The target was a transcriptional regulator of the AraC family from Pseudomonas, and the sequence used may represent a single domain of it.

Target sequence: MENEHQDSAQRSAPAVTGGLAPWRLELVKQQILTDLSKKISVPELAQSCALSRSHFSRAFKRSTGMSPQDWIRHQRIAQAQQLIQHSSLTLTQISAECGFFDQAHFSHMFTKTAGTNPAIWRFQALAAVVA

The starting minibinder had this sequence: MTPEEAQAAFDAMPPERFAALAEEMIASIERGDYDPEDAKALVGREYPEFDDYDPDDLFNVFLIRLRAYIKRRRAQ

Backbone model:
């Protein structure tokens, strides 16, 4: 029934068809965000929702617009940006803190997301504070 | 060379050598006439003993030290 979420008289946002219920999506997001530095198992996330991995991945993508793996990487880069701005950690330390395999992989994924490599990004962030 | 070894090398250098470049870079930023690649190149030229170290890694180590320097400068 394609108009269920359009036809609702409720004052709250409806769930996305084929997605995770909003409360479940928030629990999964919180589970991921508990410790980005550790390995995060998509099969275990799916199991916590009583879904197969393939069903979970599709539902998560319907709800968020991206796969669970891509969403996790996005959060890790956002955390890295916070650490660059608010700490004196080295890029090696930030890579490990954010759960990347090694610094080279971290730098590649960071550049893809942020548009500049982490060292240049650090300079730009520092310069904005000085100016 | 590891990032930790580069940090140790900065710890061993005369503090006034670091401070001279730090003040030059702060002044350039305040004037608004500095781009990041020029800043990175300046750091590489001012510390030639690191010429076999990755320029991005050297710049990152310098920037960590610069951030601490700026905090001390503001705290007086």
């Amino acid at each position: 029934m394609e108009n269920e979420h359009q036809d609702s008289a409720q004052r709250s946002a409806p769930a996305v068809t084929g997605g995770l219920a909003p409360w479940r999506l928030e629990l999964v997001k919180q589970q991921i965000l508990t410790d980005l530095s550790k390995k995060i198992s998509v099969p275990e996330l799916a199991q916590s929702c009583a879904l197969s991995r393939s069903h979970f991945s599709r539902a998560f993508k319907r709800s968020t617009g991206m796969s669970p793996q891509d969403w996790i990487r996005h959060q890790r880069i956002a955390q890295a940006q916070q650490l660059i701005q608010h700490s004196s950690l080295t890029l090696t330390q930030i890579s490990a803190e954010c759960g990347f395999f090694d610094q080279a992989h971290f730098s590649h994924m960071f550049t893809k997301t942020a548009g500049t490599n982490p060292a240049i990004w650090r300079f730009q962030a520092l310069a904005a504070v000085v100016a | 060379m590891t990032p930790e070894e580069a940090q140790a090398a900065f710890d061993a250098m005369p503090p006034e050598r670091f401070a001279a470049l730090a003040e030059e870079m702060i002044a350039s930023i305040e004037r608004g006439d500095y781009d990041p690649e020029d800043a990175k190149a300046l750091v590489g030229r001012e510390y030639p003993e690191f010429d076999d170290y990755d320029p991005d890694d050297l710049f990152n180590v310098f920037l960590i030290r610069l951030r601490a320097y700026i905090k001390r400068r503001r705290a007086q």

The site was mostly helical, with a hydrophobic stretch (I120, F123, L126, A127, V130) beside R122 and a loop running from S87 to T90. The binder met it chiefly through helix 4, supported by helices 2 and 3. Residues numbered 84 or higher below belong to the target, and the rest to the binder. All structures and outcomes here came from computation, not from measurements of binding. Each mutant was built on, and compared with, the best design so far, called the working design.

Y34N/P36I/R74K was predicted to be strongly deleterious. The binder's Y34 and P36 had both rested on the target's F123, and R74 had hydrogen-bonded to the backbone of V129. The mutant could not be placed reliably, so the damage could not be traced to one mutation.

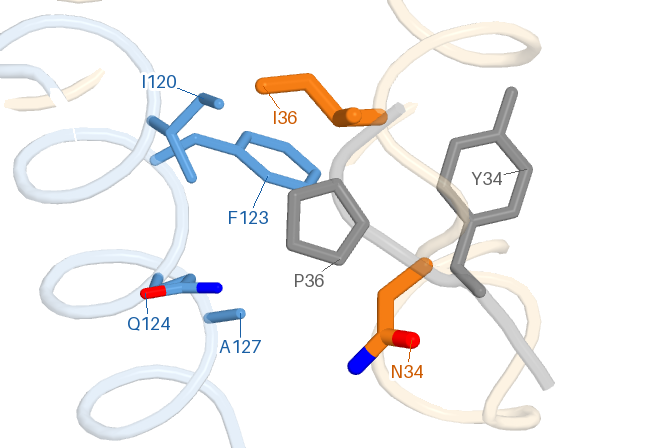
P36I and Y34N near target I120, F123, Q124 and A127, with old side chains gray, new ones orange and target residues blue. Throughout, dashed lines are the polar contacts of just the one model drawn; the text counts only contacts that most of the models share.

I29H/E37P/R74K gave a large predicted loss, again with no dependable model of the complex. I29 had packed against F123, A127 and V130, a nonpolar patch that may suit histidine poorly. Proline could also have disturbed helix 3, where E37 had only grazed I120.

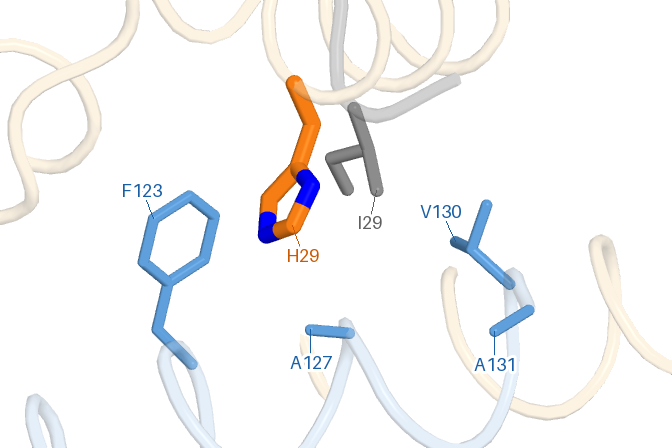
I29H beside target F123, A127, V130 and A131.

For A39V/D56Y/I70F, the prediction was strongly deleterious. A39 had touched F123, D56 had hydrogen-bonded to N117, and I70 had lain against L126. All three replacements added bulk, so crowding was plausible, but the binding mode was too uncertain to confirm it.

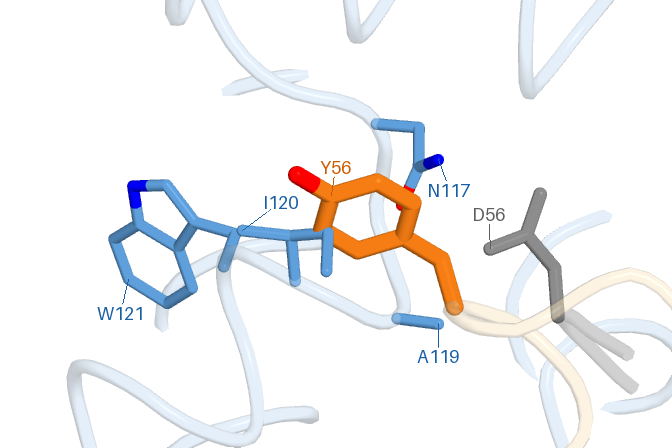
D56Y, laid onto the earlier design's pose, near target N117, A119, I120 and W121.

P36N/F59W/I70W also brought a large predicted loss. P36 and F59 had shared the surface of I120 and F123, while I70 covered L126. Two tryptophans may have been too much for this face of helix 4, although no trustworthy pose emerged to show it.

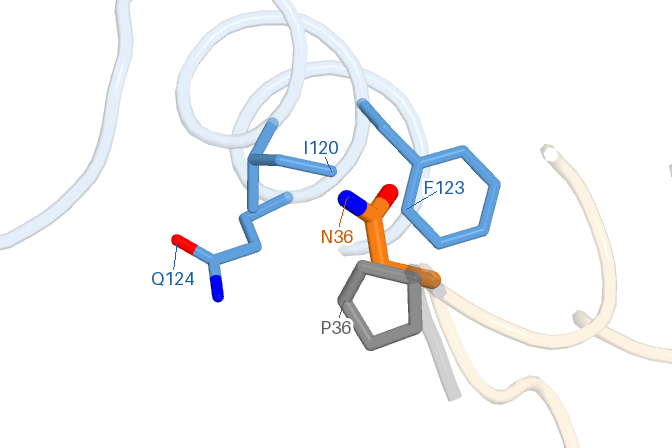
P36N, superimposed on the earlier design's pose, with target I120, F123 and Q124.

Y34V/N60D was predicted to be strongly beneficial and became the working design. Valine kept the contact with F123 from the binder's loop. On helix 4, N60 had packed on L91 and hydrogen-bonded to R122; aspartate retained the packing, formed a salt bridge with R122 and accepted a hydrogen bond from the L91 backbone. A carboxylate suits both partners and offered the likeliest explanation, though the two mutations were not separated.

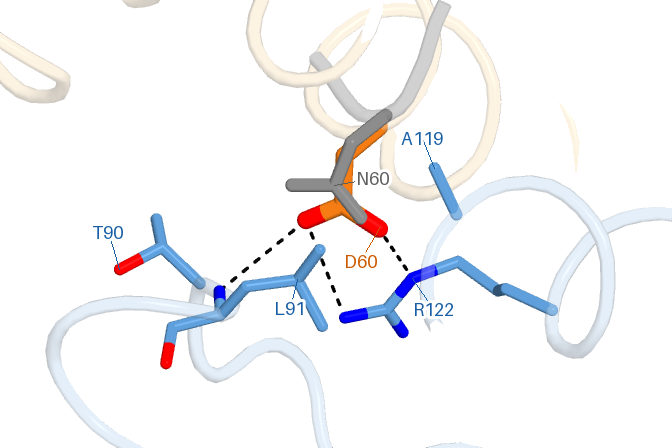
N60D among target T90, L91, A119 and R122.

P36S/I70L/R74S produced a predicted loss. Serine still touched I120 and F123, and leucine reached V130 as well as L126, but S74 gave up the hydrogen bond to V129. Elsewhere, the binder's M25 and V34 left F123, and P3 left T90. The extra contact at position 70 apparently did not offset the other changes.

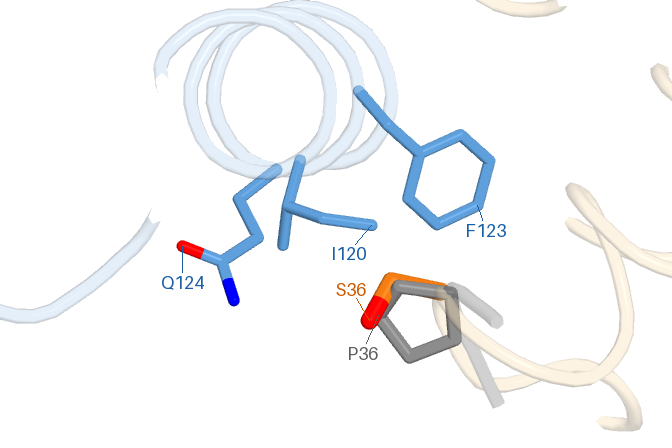
P36S next to target I120, F123 and Q124.

L42A/D56Y was predicted to be neutral and was not kept. Position 42 in helix 3 made no lasting target contact in either form. D56 by now only brushed N117 and A119, whereas tyrosine packed against both and against I120. The ring fitted, but more contact did not bring a better outcome in this pairing.

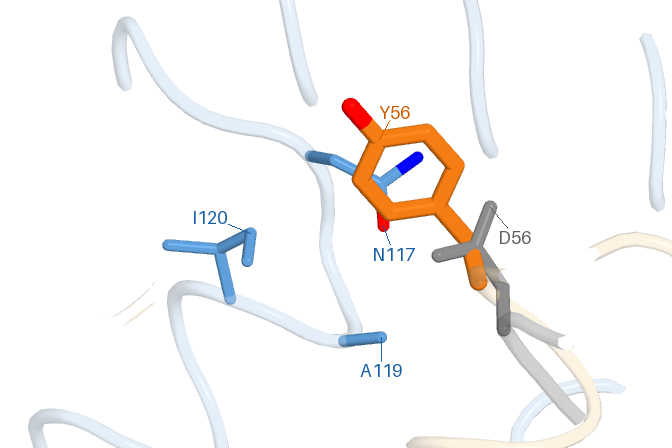
D56Y against target N117, A119 and I120.

D56N/I64V likewise came out neutral in the prediction. Asparagine was as marginal at N117 and A119 as aspartate had been. The shorter V64 held on to S88 and T90 but no longer reached R122, suggesting that this part of its packing was dispensable.

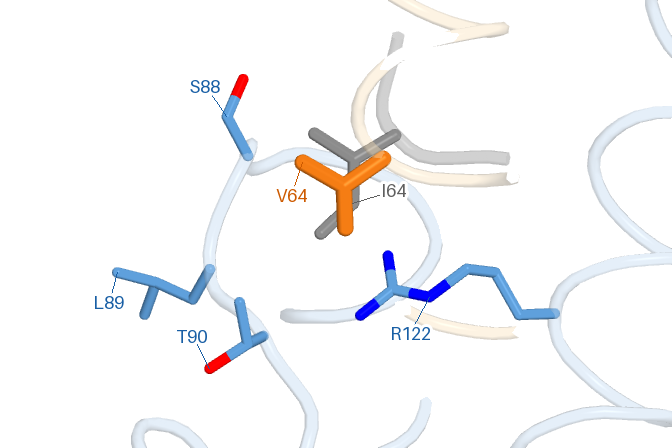
I64V with target S88, L89, T90 and R122.

V34M/D60A led to a large predicted loss, with no credible placement on the target. Methionine lengthened a side chain that had sat on F123. Alanine could supply neither the salt bridge to R122 nor the hydrogen bond to L91, making it the more obvious suspect.

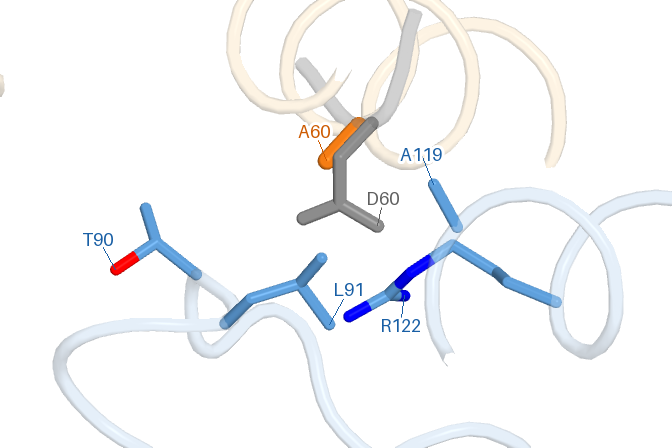
D60A near target T90, L91, A119 and R122.

P36G/Y53F/D56Y was predicted to be beneficial and was carried forward. Y56 again covered N117, A119 and I120, while loop position 53 stayed off the interface. Glycine largely withdrew from I120 and F123, the neighbouring E37 settled on I120, and M25 and V34 lost their packing on F123. Since D56Y had been neutral alongside L42A, the gain may have depended on its partners, perhaps through a small shift of helix 3.

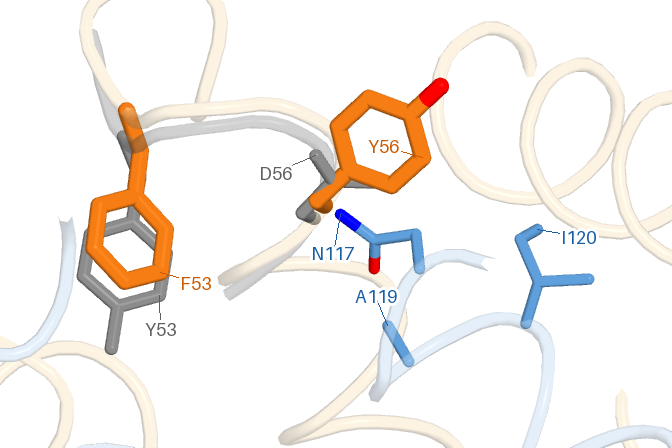
D56Y and Y53F, with target N117, A119 and I120.

The prediction for V34R/G36P/D60A was a large loss. Proline regained its packing on I120 and F123, and arginine merely skimmed F123, A127 and A131. A60 still touched L91 but made neither polar bond, and I64 lost contact with R122. Both D60A mutants had thus fared badly, supporting a role for the carboxylate, although both also altered position 34.

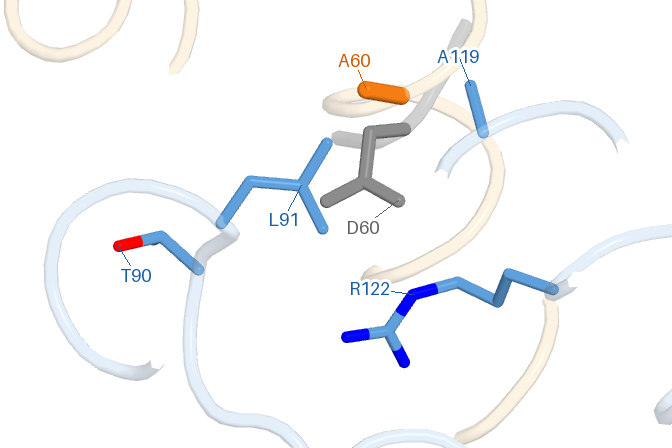
D60A facing target T90, L91, A119 and R122.

Y56F/F59A/R67Q was predicted to be strongly deleterious. Y56 had lain on N117, A119 and I120, and F59 on A119, I120 and F123. R67 had hydrogen-bonded to the backbones of Q85 and S87 while packing on H86 and L126. Alanine removed most of a hydrophobic side chain, and glutamine may have been too short to replace arginine, but the complex was too uncertain to tell.

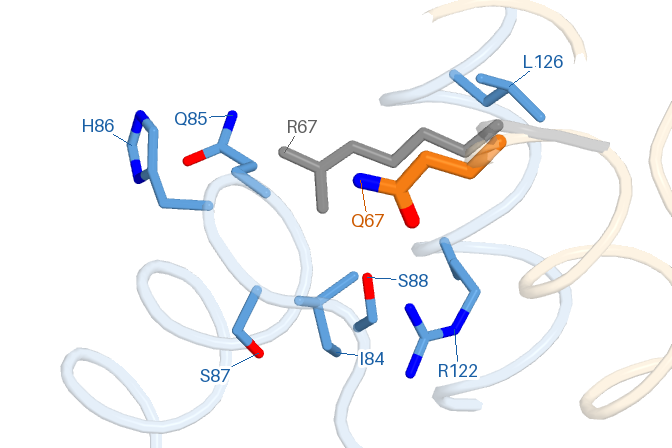
R67Q near target Q85, H86, S87 and L126.

With F59L/L63Y came another large predicted loss. L63 had packed on R122 and F123; tyrosine added I84 and L126, including a hydrogen bond to the I84 backbone. Meanwhile L59 scarcely reached the target, I29 left F123, and Y56 left N117 and I120. Despite some new contacts elsewhere, the larger ring may have levered the binder out of its earlier fit.

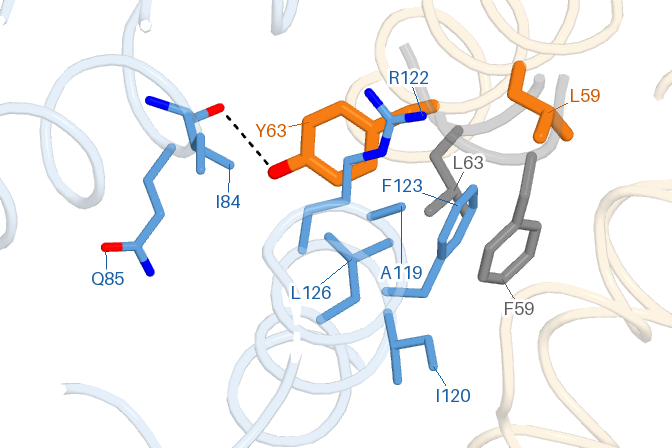
L63Y and F59L among target I84, A119, I120, R122, F123 and L126.

E37F/I70L/R74E was predicted to be neutral, leaving the working design unchanged. Phenylalanine took over the contact with I120, and L70 again extended from L126 to V130. Glutamate lost the hydrogen bond to V129, so that bond appeared inessential, unless the other mutations compensated for it.

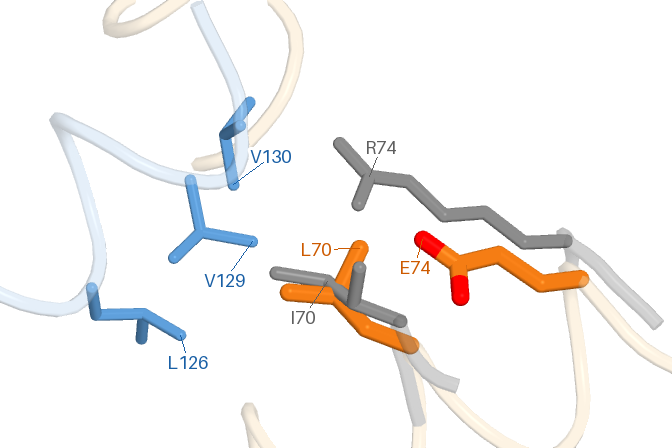
I70L and R74E beside target L126, V129 and V130.

I29M/D35T/F59L gave neither a predicted gain nor a predicted loss. Methionine kept F123, A127 and V130 and added L126, while loop position 35 remained at the fringe of F123. L59 packed only on A119, but V34 returned to F123 and E30 met V130. Leucine was therefore tolerable at 59 in this setting, which cast more suspicion on L63Y in the earlier pair.

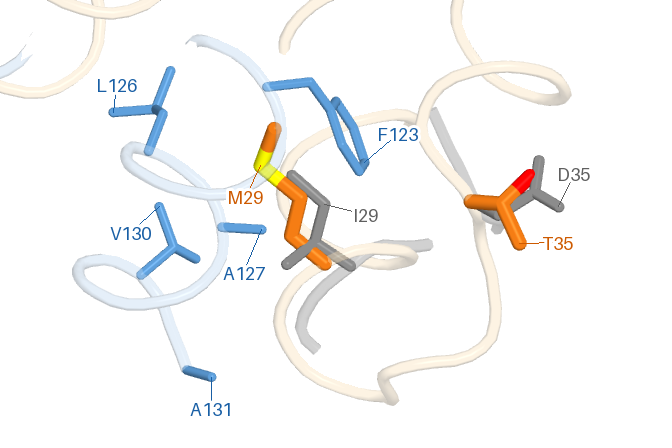
I29M and D35T with target F123, L126, A127 and V130.

G36F/L63S was strongly deleterious in the prediction. F36 spread over A119, I120 and F123, while E37 lost I120 and Y56 lost both N117 and I120, as though displaced. Serine made only glancing contact with R122 and L126, giving up the packing of leucine. Either crowding at 36 or a gap at 63 could have been responsible.

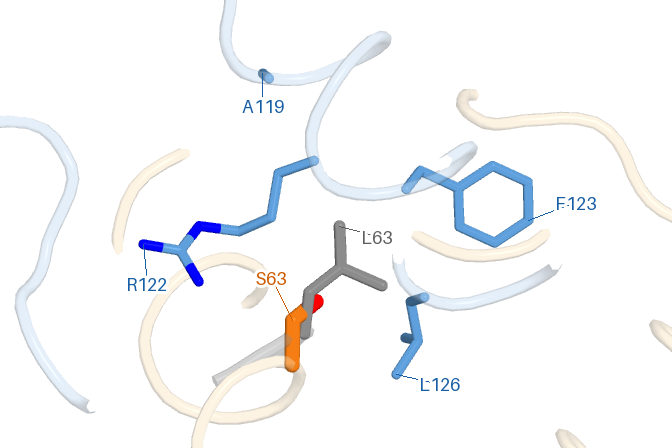
L63S near target A119, R122, F123 and L126.

D35T/K40L/D57N yielded a predicted gain and was adopted. K40 in helix 3 had made no consistent target contact, but leucine packed on I120, taking over from E37. N57 preserved the hydrogen bond to Q103 without the charge, and T35 stayed peripheral. A nonpolar partner for I120 was a reasonable explanation, though no mutant isolated it.

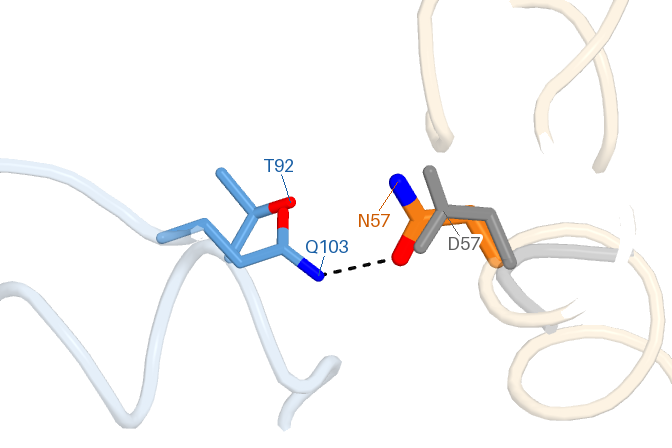
D57N with target T92 and Q103.

That mutant was the best design overall. It carried Y34V/D35T/P36G/K40L/Y53F/D56Y/D57N/N60D and showed a large predicted gain over the start, with a confidently modelled interface.

Final sequence: MTPEEAQAAFDAMPPERFAALAEEMIASIERGDVTGEDALALVGREYPEFDDFDPYNLFDVFLIRLRAYIKRRRAQ

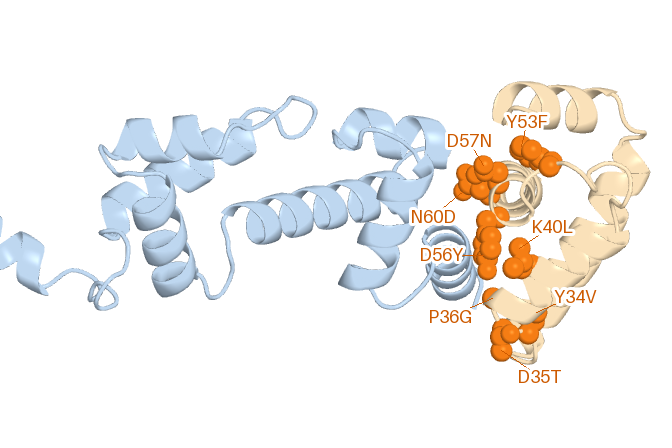
The final complex, with the target pale blue, the binder pale orange and the side chains that differ from the start as orange spheres.

The predictions favored a binder whose helix 4 combined polar anchors with closely fitted hydrophobic packing. The best-supported anchor was aspartate at binder position 60, paired with the target's R122 and L91 backbone. Arginine at 67 bonded to the Q85 and S87 backbones, and asparagine or aspartate at 57 to Q103. Nonpolar side chains at 29, 39, 59, 63, 66 and 70 covered the target's hydrophobic stretch, with isoleucine or valine at 64 against its loop. The best design also had valine at 34, glycine at 36, leucine at 40 on I120, and tyrosine at 56 on N117 and A119.

The predictions argued against alanine at 60, tyrosine or serine at 63, and large aromatic rings at 70, although each was seen only alongside other mutations. Positions 37 and 74 allowed more freedom in at least one combination. Added contacts often brought no predicted gain, especially when a bulkier side chain came with the loss of its neighbours' packing.